# Tuning a minibinder against a bacterial Hsp90 activator homologue

The target was the bacterial Activator of Hsp90 ATPase homologue 1/2-like C-terminal domain-containing protein.

Target sequence: MLDPIVKTIEVPCDQQKAFTVFLDEMASWWPLDKFTTSMMKGAPAKSIKVDTREGGKIIEIGSDDSETLWGTITTYDPYGFFSMDFHIPGPPAFEVGKFSHVEVKFTKLAEQQTQVELTQTNLEVFEDMAEGVHGGYNFGWGLIFEQAYKEACSS

Starting binder sequence: GILKIVVNNENLFVSLFEYTTKEDGKKAYAFQLLIKDPKTGEVDFVYDVYPDVKEFKAEAVKILEEQLGKLSPDQPPEVREDLKEIIKALKEN

A model of the two together, with the target as the first chain:
């Protein structure tokens, strides 16, 4: 049983901005030149399309206009919470159709201060590769969530 | 078999895998390395894929030895220890 990945930050914006920056502006802050299926194939991604609703899909757009499904929003409760089934296909888990689960909680601390907590579970679906996938996400959220997303909230 | 080496600590993630590509059913070997600078928080990222296991091991050792030689003195000692263990494992297999 793998431990949940839990990352908690505080961002200098209100709850609504923290929520909308995460989902509606994902393409603008996600490190498209690193943490994408496209870069694992040798070229940066061009964008990420997020359909921001329950059942909405999260799709990487490659520089060749190829589409790679990352997941589906499973709960959409603005501006306090959303969840998604989520996986960026890449070695050793290139399979489309297996997903971890990610929950993001936004808690108002002050008028311009929001706590954002990201929790990722269900990495056991990757079976023999689960330890490697867990390590990759645990390390990757340090750059993606704790740095890139946080910086976007400060703009 | 599947070659798997996974190391994960606060400042170092290394993963080395053998896998079978879906496009042509051939074996491939993936090397992923992330090293976080303990002072700045910046991360060096290496990701390479190789069709040949001998090339894979040689290049992984070369990259890991380069990283070992330029490690910040501010790195926790387990980063250096882990890199040495991975290099040893690659040379023995």
């Amino acid at each position: 049983m793998l431990d949940p990945i839990v990352k908690t930050i505080e961002v200098p914006c209100d709850q609504q901005k923290a929520f909308t920056v995460f989902l509606d502006e994902m393409a603008s802050w996600w490190p498209l030149d690193k943490f994408t299926t496209s870069m694992m194939k040798g070229a940066p991604a061009k964008s990420i399309k997020v359909d921001t609703r329950e059942g909405g899909k999260i799709i990487e757009i490659g520089s060749d206009d190829s589409e790679t499904l990352w997941g589906t929003i499973t709960t959409y409760d603005p501006y306090g919470f959303f969840s998604m089934d989520f996986h960026i296909p890449g070695p050793p888990a290139f399979e489309v159709g297996k997903f971890s689960h990610v929950e993001v909680k936004f808690t108002k601390l002050a008028e311009q201060q929001t706590q954002v907590e990201l929790t990722q579970t269900n990495l056991e679906v990757f079976e023999d590769m689960a330890e490697g996938v867990h390590g990759g996400y645990n390390f990757g959220w340090g750059l993606i969530f704790e740095q890139a997303y946080k910086e976007a909230c400060s703009s | 078999g599947i070659l798997k080496i996974v190391v994960n600590n606060e400042n170092l993630f290394v993963s080395l895998f053998e896998y079978t590509t879906k496009e042509d059913g051939k074996k491939a070997y993936a090397f992923q390395l992330l090293i976080k600078d303990p002072k700045t928080g910046e991360v060096d990222f290496v990701y390479d894929v190789y069709p040949d296991v001998k090339e894979f091991k040689a290049e992984a050792v070369k990259i890991l030895e380069e990283q070992l030689g330029k490690l910040s003195p501010d790195q926790p000692p387990e980063v250096r220890e882990d890199l040495k263990e991975i290099i040893k494992a690659l040379k023995e297999n």

All structures and outcomes described here were computed rather than measured, and remain unverified predictions.

## I to V at position 2, Y to F at position 19

The binder's loop residue I2 had no lasting target contact, while Y19, on strand 2, rested against target F94. Were the binder to take on both replacements, the predicted result would be about the same binding.

F19 still met target F94, suggesting that the ring sufficed without its hydroxyl. The starting design remained the reference, the best design so far.

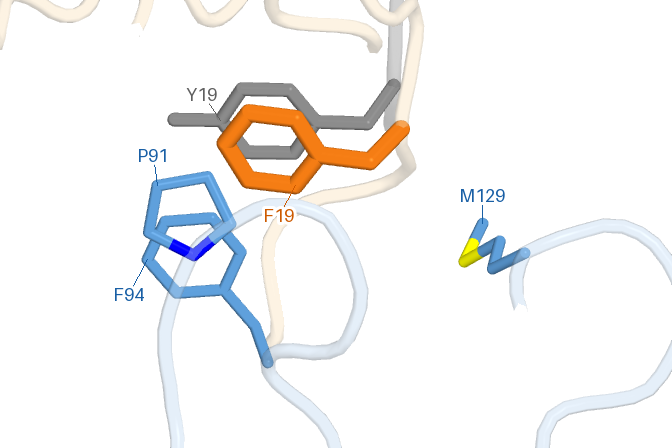
Y to F at position 19, with the old side chain gray, the new one orange, and target P91, F94 and M129 blue. Dashes in these pictures mark polar contacts in a single prediction; the text follows the consensus of the predictions, so the two can differ.

## V to A at position 6, K to T at position 22

V6, on binder strand 1, made no steady contact, and loop residue K22 only grazed target E95. Put simply, this mutant was predicted to stick much as before.

Neither new residue engaged the target, so there had probably been little to lose. The reference stood.

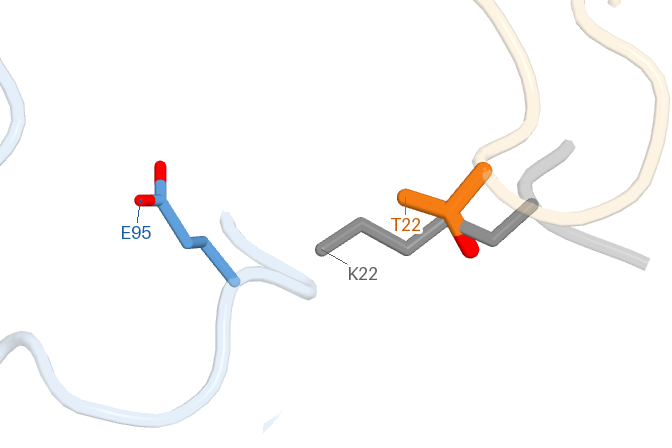
K to T at position 22, shown with target E95.

## F to S at position 13, Y to R at position 47

Binder F13, on strand 2, lay across the target helix at G135, G136 and F139. Y47, on strand 4, touched target M40 and P91. What this mutant did to predicted binding was essentially nothing, and it was not kept.

S13 retained only target F139, and R47 only target M40. A new hydrogen bond from binder N8 to the backbone of target E131 may have offset the losses.

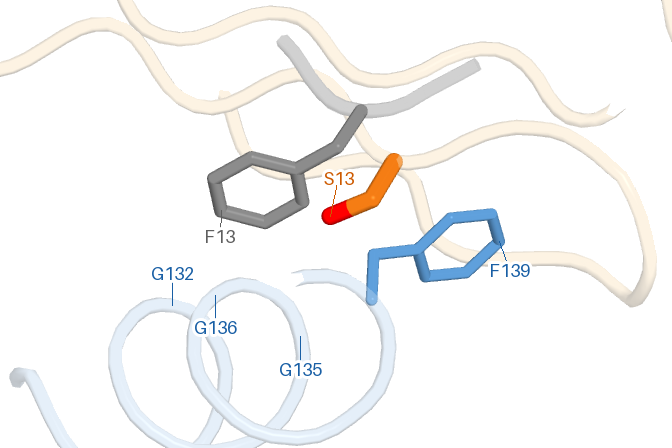
F to S at position 13, shown with target G132, G135, G136 and F139.

## E to P at position 10, K to Y at position 36

The binder's loop residue E10 brushed target F139, and K36, on strand 3, leaned against the same ring. Our calculations indicated that these replacements favored complex formation, and the mutant became the reference.

P10 stayed peripheral, but Y36 contacted target F139 and L143, a greasy patch that plausibly suited a ring better than a charged lysine. The binder also shifted: its V7 backbone bonded to target N138, F13 reached target G132, and Y19 traded target F94 for M129. Neither replacement could be credited alone.

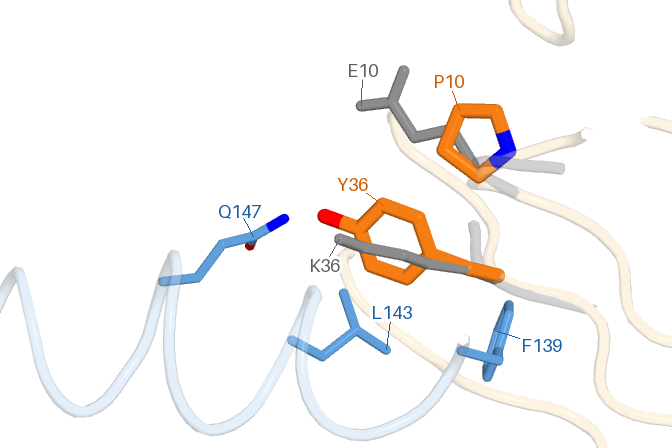
K to Y at position 36 and E to P at position 10, with the old binder laid onto the new pose beside target F139, L143 and Q147.

## F to H at position 13, L to F at position 34

Binder F13 now covered target G132, G135, G136 and F139, while L34, on strand 3, touched target F139. Were the binder to adopt this pair, no real change in binding would be expected.

H13 kept those contacts and hydrogen-bonded to the backbone of target G132, and F34 added target F35 and G136. However, the pose moved and the backbone bond to target N138 disappeared, perhaps cancelling the gains. The reference was unchanged.

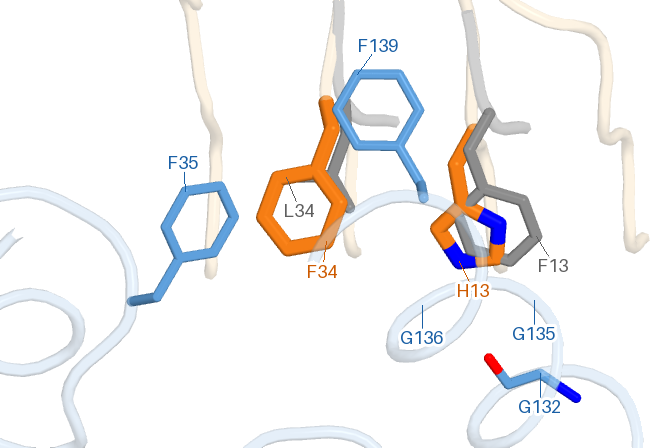
F to H at position 13 and L to F at position 34, shown with target F35, G132, G135, G136 and F139.

## N to S at position 8, P to R at position 10

N8, on binder strand 1, had no stable partner on the target, and P10 only skimmed target F139. Put simply, these replacements were predicted to make the binder stick far more tightly, and both entered the reference.

S8 nestled against target G135, hydrogen-bonded to the backbones of target G135 and F139, and engaged target N138 through both side chain and backbone. R10 formed a salt bridge with target E146, as did binder K4 with target E131. Serine's short reach probably let its hydroxyl fit where the strand ran close to the helix, though this mutant could not separate the two replacements.

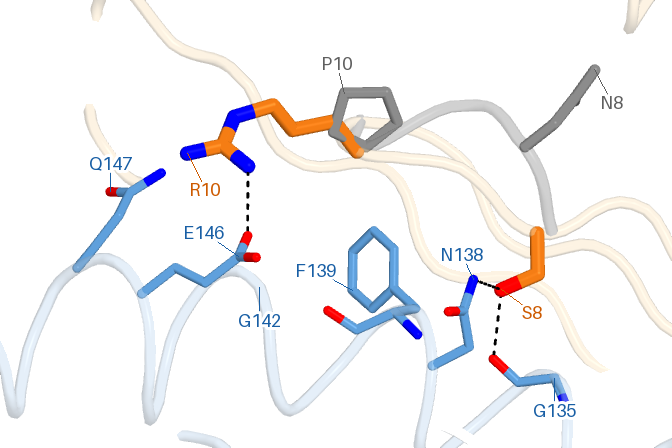
N to S at position 8 and P to R at position 10, with the old binder laid onto the new pose beside target G135, N138, F139, G142, E146 and Q147.

## F to Q at position 13, V to P at position 43

Binder F13 covered the target's helical glycines and F139, and V43, on strand 4, touched target K34. What this mutant did to predicted binding was reduce it sharply, and it was dropped.

The binder could not be placed reliably, so no contacts explained the loss. Proline lacks a backbone amide hydrogen and may have disturbed the sheet, while losing the ring at position 13 may also have mattered.

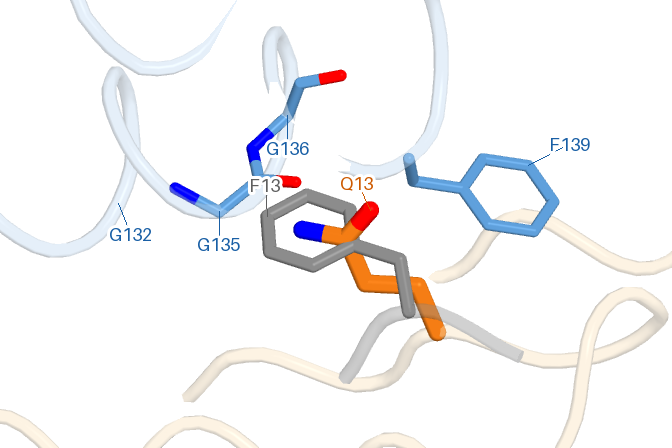
F to Q at position 13, shown with target G132, G135, G136 and F139.

## F to I at position 17, L to G at position 34, E to S at position 92

Binder F17, on strand 2, contacted target P92 and M129, and L34 met target F139. E92, in the binder's second helix, had no regular target contact. Our calculations indicated that the trio favored complex formation, making this mutant the reference.

I17 and G34 made only glancing contact, and S92 nothing steady. Hydrogen bonds appeared elsewhere, from binder R10 and Y36 to target Q147 and from the binder's T20 backbone to target D128. Trimming bulk may have let the sheet settle more comfortably, but no single replacement was isolated.

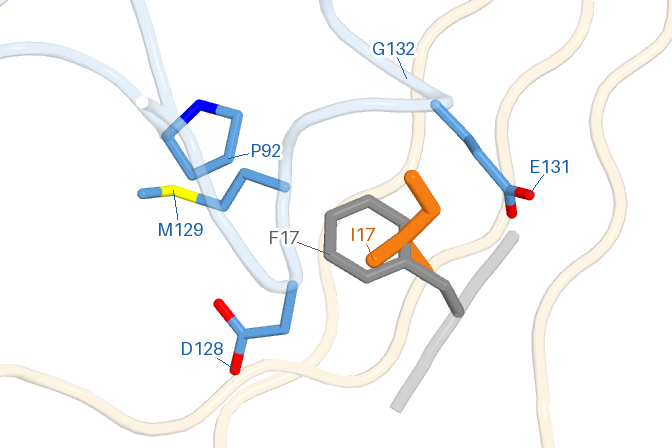
F to I at position 17, shown with target P92, D128, M129, E131 and G132.

## R to P at position 10, F to L at position 45

Binder R10 lay against target G142, paired with target E146 and hydrogen-bonded to target Q147. F45, on strand 4, scarcely reached target F139. Were the binder to carry both replacements, modelled binding would stay about level.

P10 gave up the arginine's contacts, while L45 found target K34 and F35. Either these effects balanced or the salt bridge was worth less than it looked. The reference was retained.

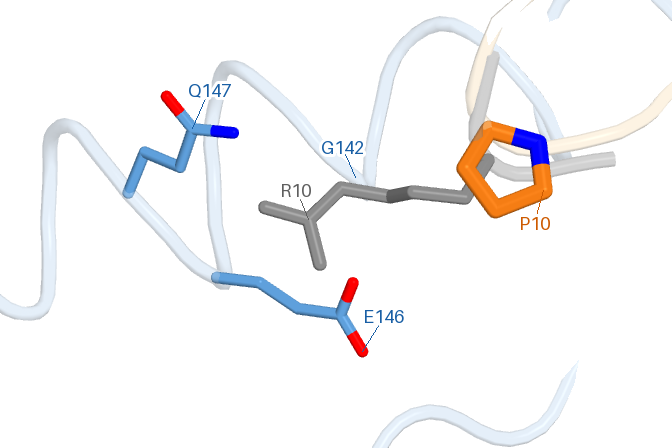
R to P at position 10, shown with target G142, E146 and Q147.

## K to M at position 4, S to D at position 8

K4, on binder strand 1, formed a salt bridge with target E131, and S8 bonded to target G135, N138 and F139. Put simply, this mutant was predicted to stick far less tightly, and it was set aside.

M4 touched target E131 without pairing charges, and D8 bonded only to target N138. Charged aspartate cannot donate a hydrogen bond as serine's hydroxyl can, which probably contributed, as may the lost salt bridge.

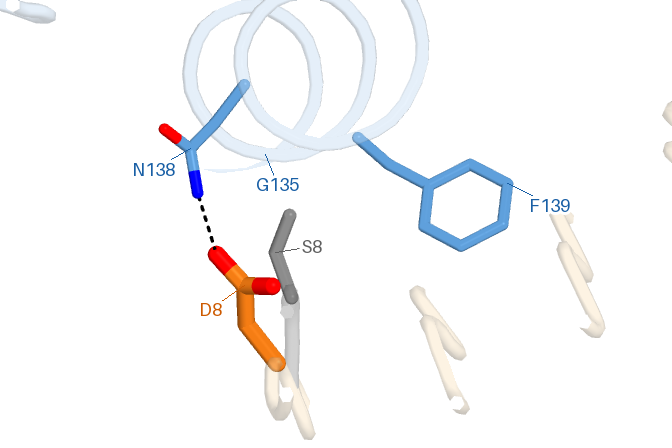
S to D at position 8, shown with target G135, N138 and F139.

## S to V at position 8, N to M at position 9, Y to N at position 19

Beside the hydrogen-bonded S8, binder N9 lightly touched target N138 and F139, while Y19 rested on target P92, D128 and M129. What these replacements did to computed binding was weaken it greatly, so the reference held.

V8 sat against target G135 and N138 without hydrogen bonds, M9 remained marginal, and N19 disengaged. The binder's bonds to target D128 and Q147 vanished too. Losing both a hydroxyl and a ring likely loosened separate parts of the interface.

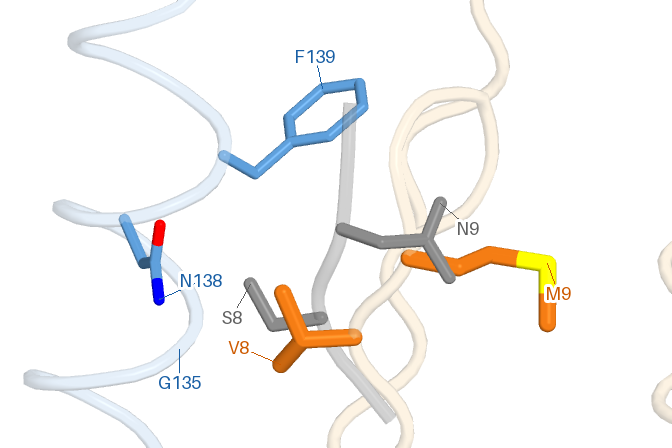
S to V at position 8 and N to M at position 9, shown with target G135, N138 and F139.

## F to L at position 45, V to E at position 49

On binder strand 4, F45 grazed target F139 and V49 had no persistent contact. Our calculations indicated that this pair was roughly neutral toward complex formation, and it was not adopted.

L45 again met target K34 and F35, while E49 brushed target P91 and P92. Leucine had now appeared in two neutral mutants, hinting that it had not masked a large cost of removing binder R10.

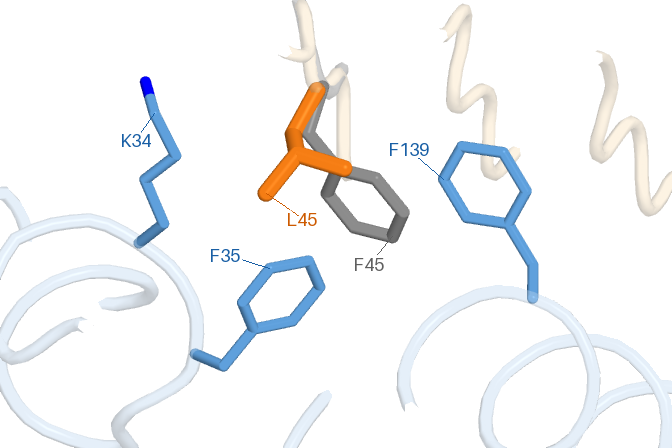
F to L at position 45, shown with target K34, F35 and F139.

## F to A at positions 13 and 45

Binder F13 spanned target G135, G136 and F139, whereas F45 hardly met target F139. Were the binder to take on both alanines, the predicted result would be a large loss of binding. Neither was kept.

A13 reached only target F139, A45 lost touch, and binder S8 lost part of its hydrogen bonding. The ring at position 13 may have steadied that network, which could explain why serine had been tolerated there before S8 arrived.

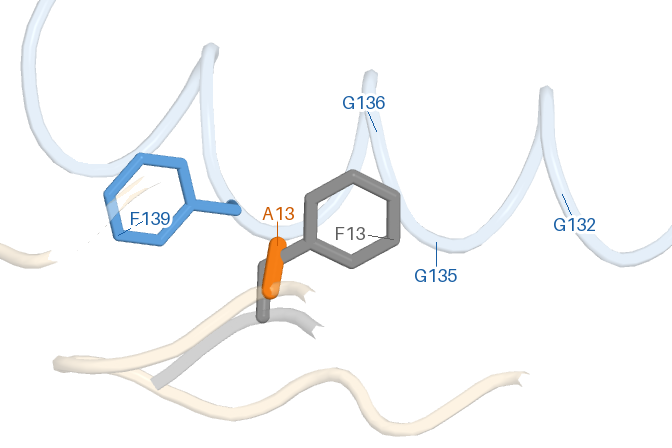
F to A at position 13, shown with target G132, G135, G136 and F139.

## S to G at position 8, K to E at position 22, V to S at position 49

Binder S8 gripped the target helix, K22 sat near the similarly charged target K98, and V49 lacked a steady partner. Put simply, the mutant was expected to stick much less tightly, leaving the reference in place.

E22 gained a salt bridge with target K98 but also approached the negative target E95, and S49 touched target P91. G8 no longer held the helix, and the pose shifted. The new contacts apparently could not replace the serine's bonds.

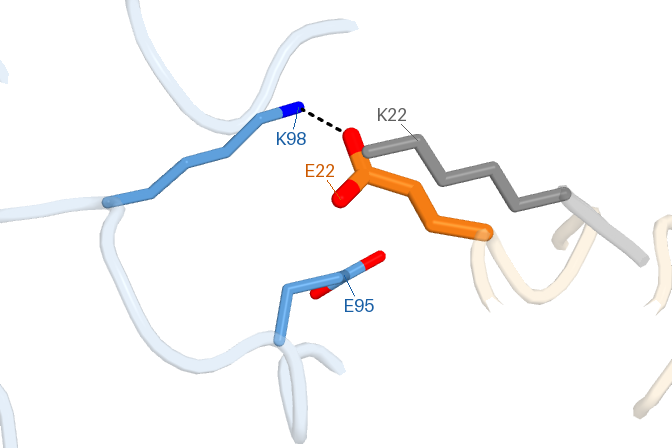
K to E at position 22, shown with target E95 and K98.

## L to S at position 12, F to L at position 13, V to R at position 43

On binder strand 2, L12 skimmed target F139 and F13 covered target G135, G136 and F139. V43 contacted target K34, F139 and L143. What this mutant did to predicted binding was reduce it severely, and it was discarded.

S12 remained marginal and L13 kept the ring's partners. R43 left target K34 and bonded to the backbone of target G142, while binder S8 again lost part of its network. Bulkier arginine or nonplanar leucine may have nudged the sheet out of alignment.

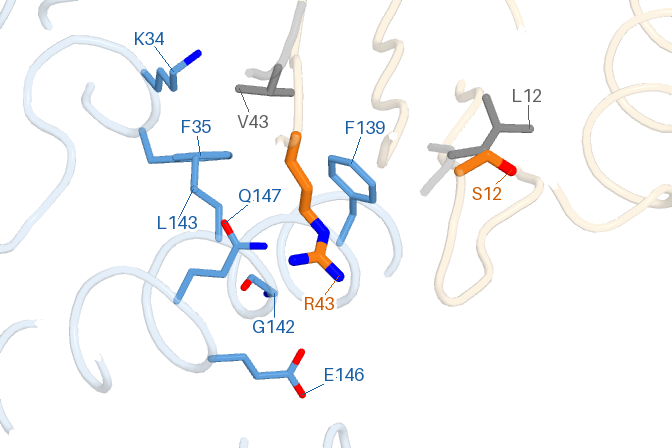
V to R at position 43 and L to S at position 12, shown with target K34, F35, F139, G142, L143, E146 and Q147.

## The final design and what the target favored

The best design was the reference established by the replacements at positions 17, 34 and 92. It differed from the start by S8, R10, I17, G34, Y36 and S92, and was predicted to bind far better, with a confidently modelled interface.

Final binder sequence: GILKIVVSNRNLFVSLIEYTTKEDGKKAYAFQLGIYDPKTGEVDFVYDVYPDVKEFKAEAVKILEEQLGKLSPDQPPEVREDLKEIIKALKSN

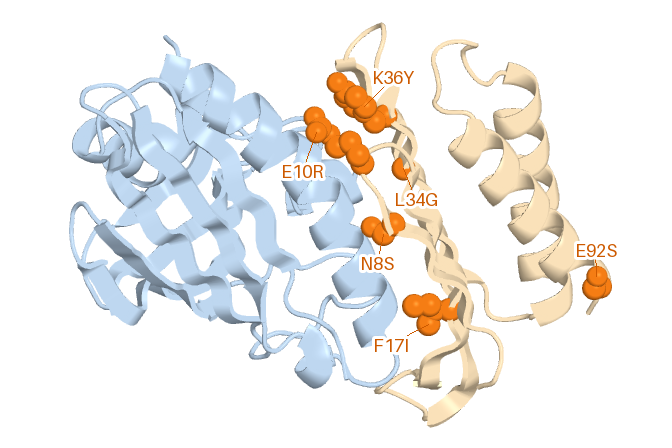
The final complex, with the target pale blue, the binder pale orange and side chains that differ from the start as orange spheres.

The predictions favored a binder sheet fitted closely to the target's glycine-rich helix. The strongest pattern was a small hydroxyl side chain at binder position 8, bonding to target G135, N138 and F139. Every mutant that removed this serine fared far worse, although each carried other replacements. A flat ring at binder position 13 appeared to suit the surface left open by the glycines, while binder Y36 and the compact V43 covered target F139 and L143.

Around that core, binder Y19 lay against target P92, D128 and M129, and positive side chains at binder positions 4 and 10 met target E131 and E146, though the arginine seemed dispensable. Smaller residues at binder positions 17 and 34 accompanied a predicted gain. The predictions disfavored combinations that put aspartate, valine or glycine at binder position 8, removed the ring at 13 once S8 was present, or placed proline or arginine at 43.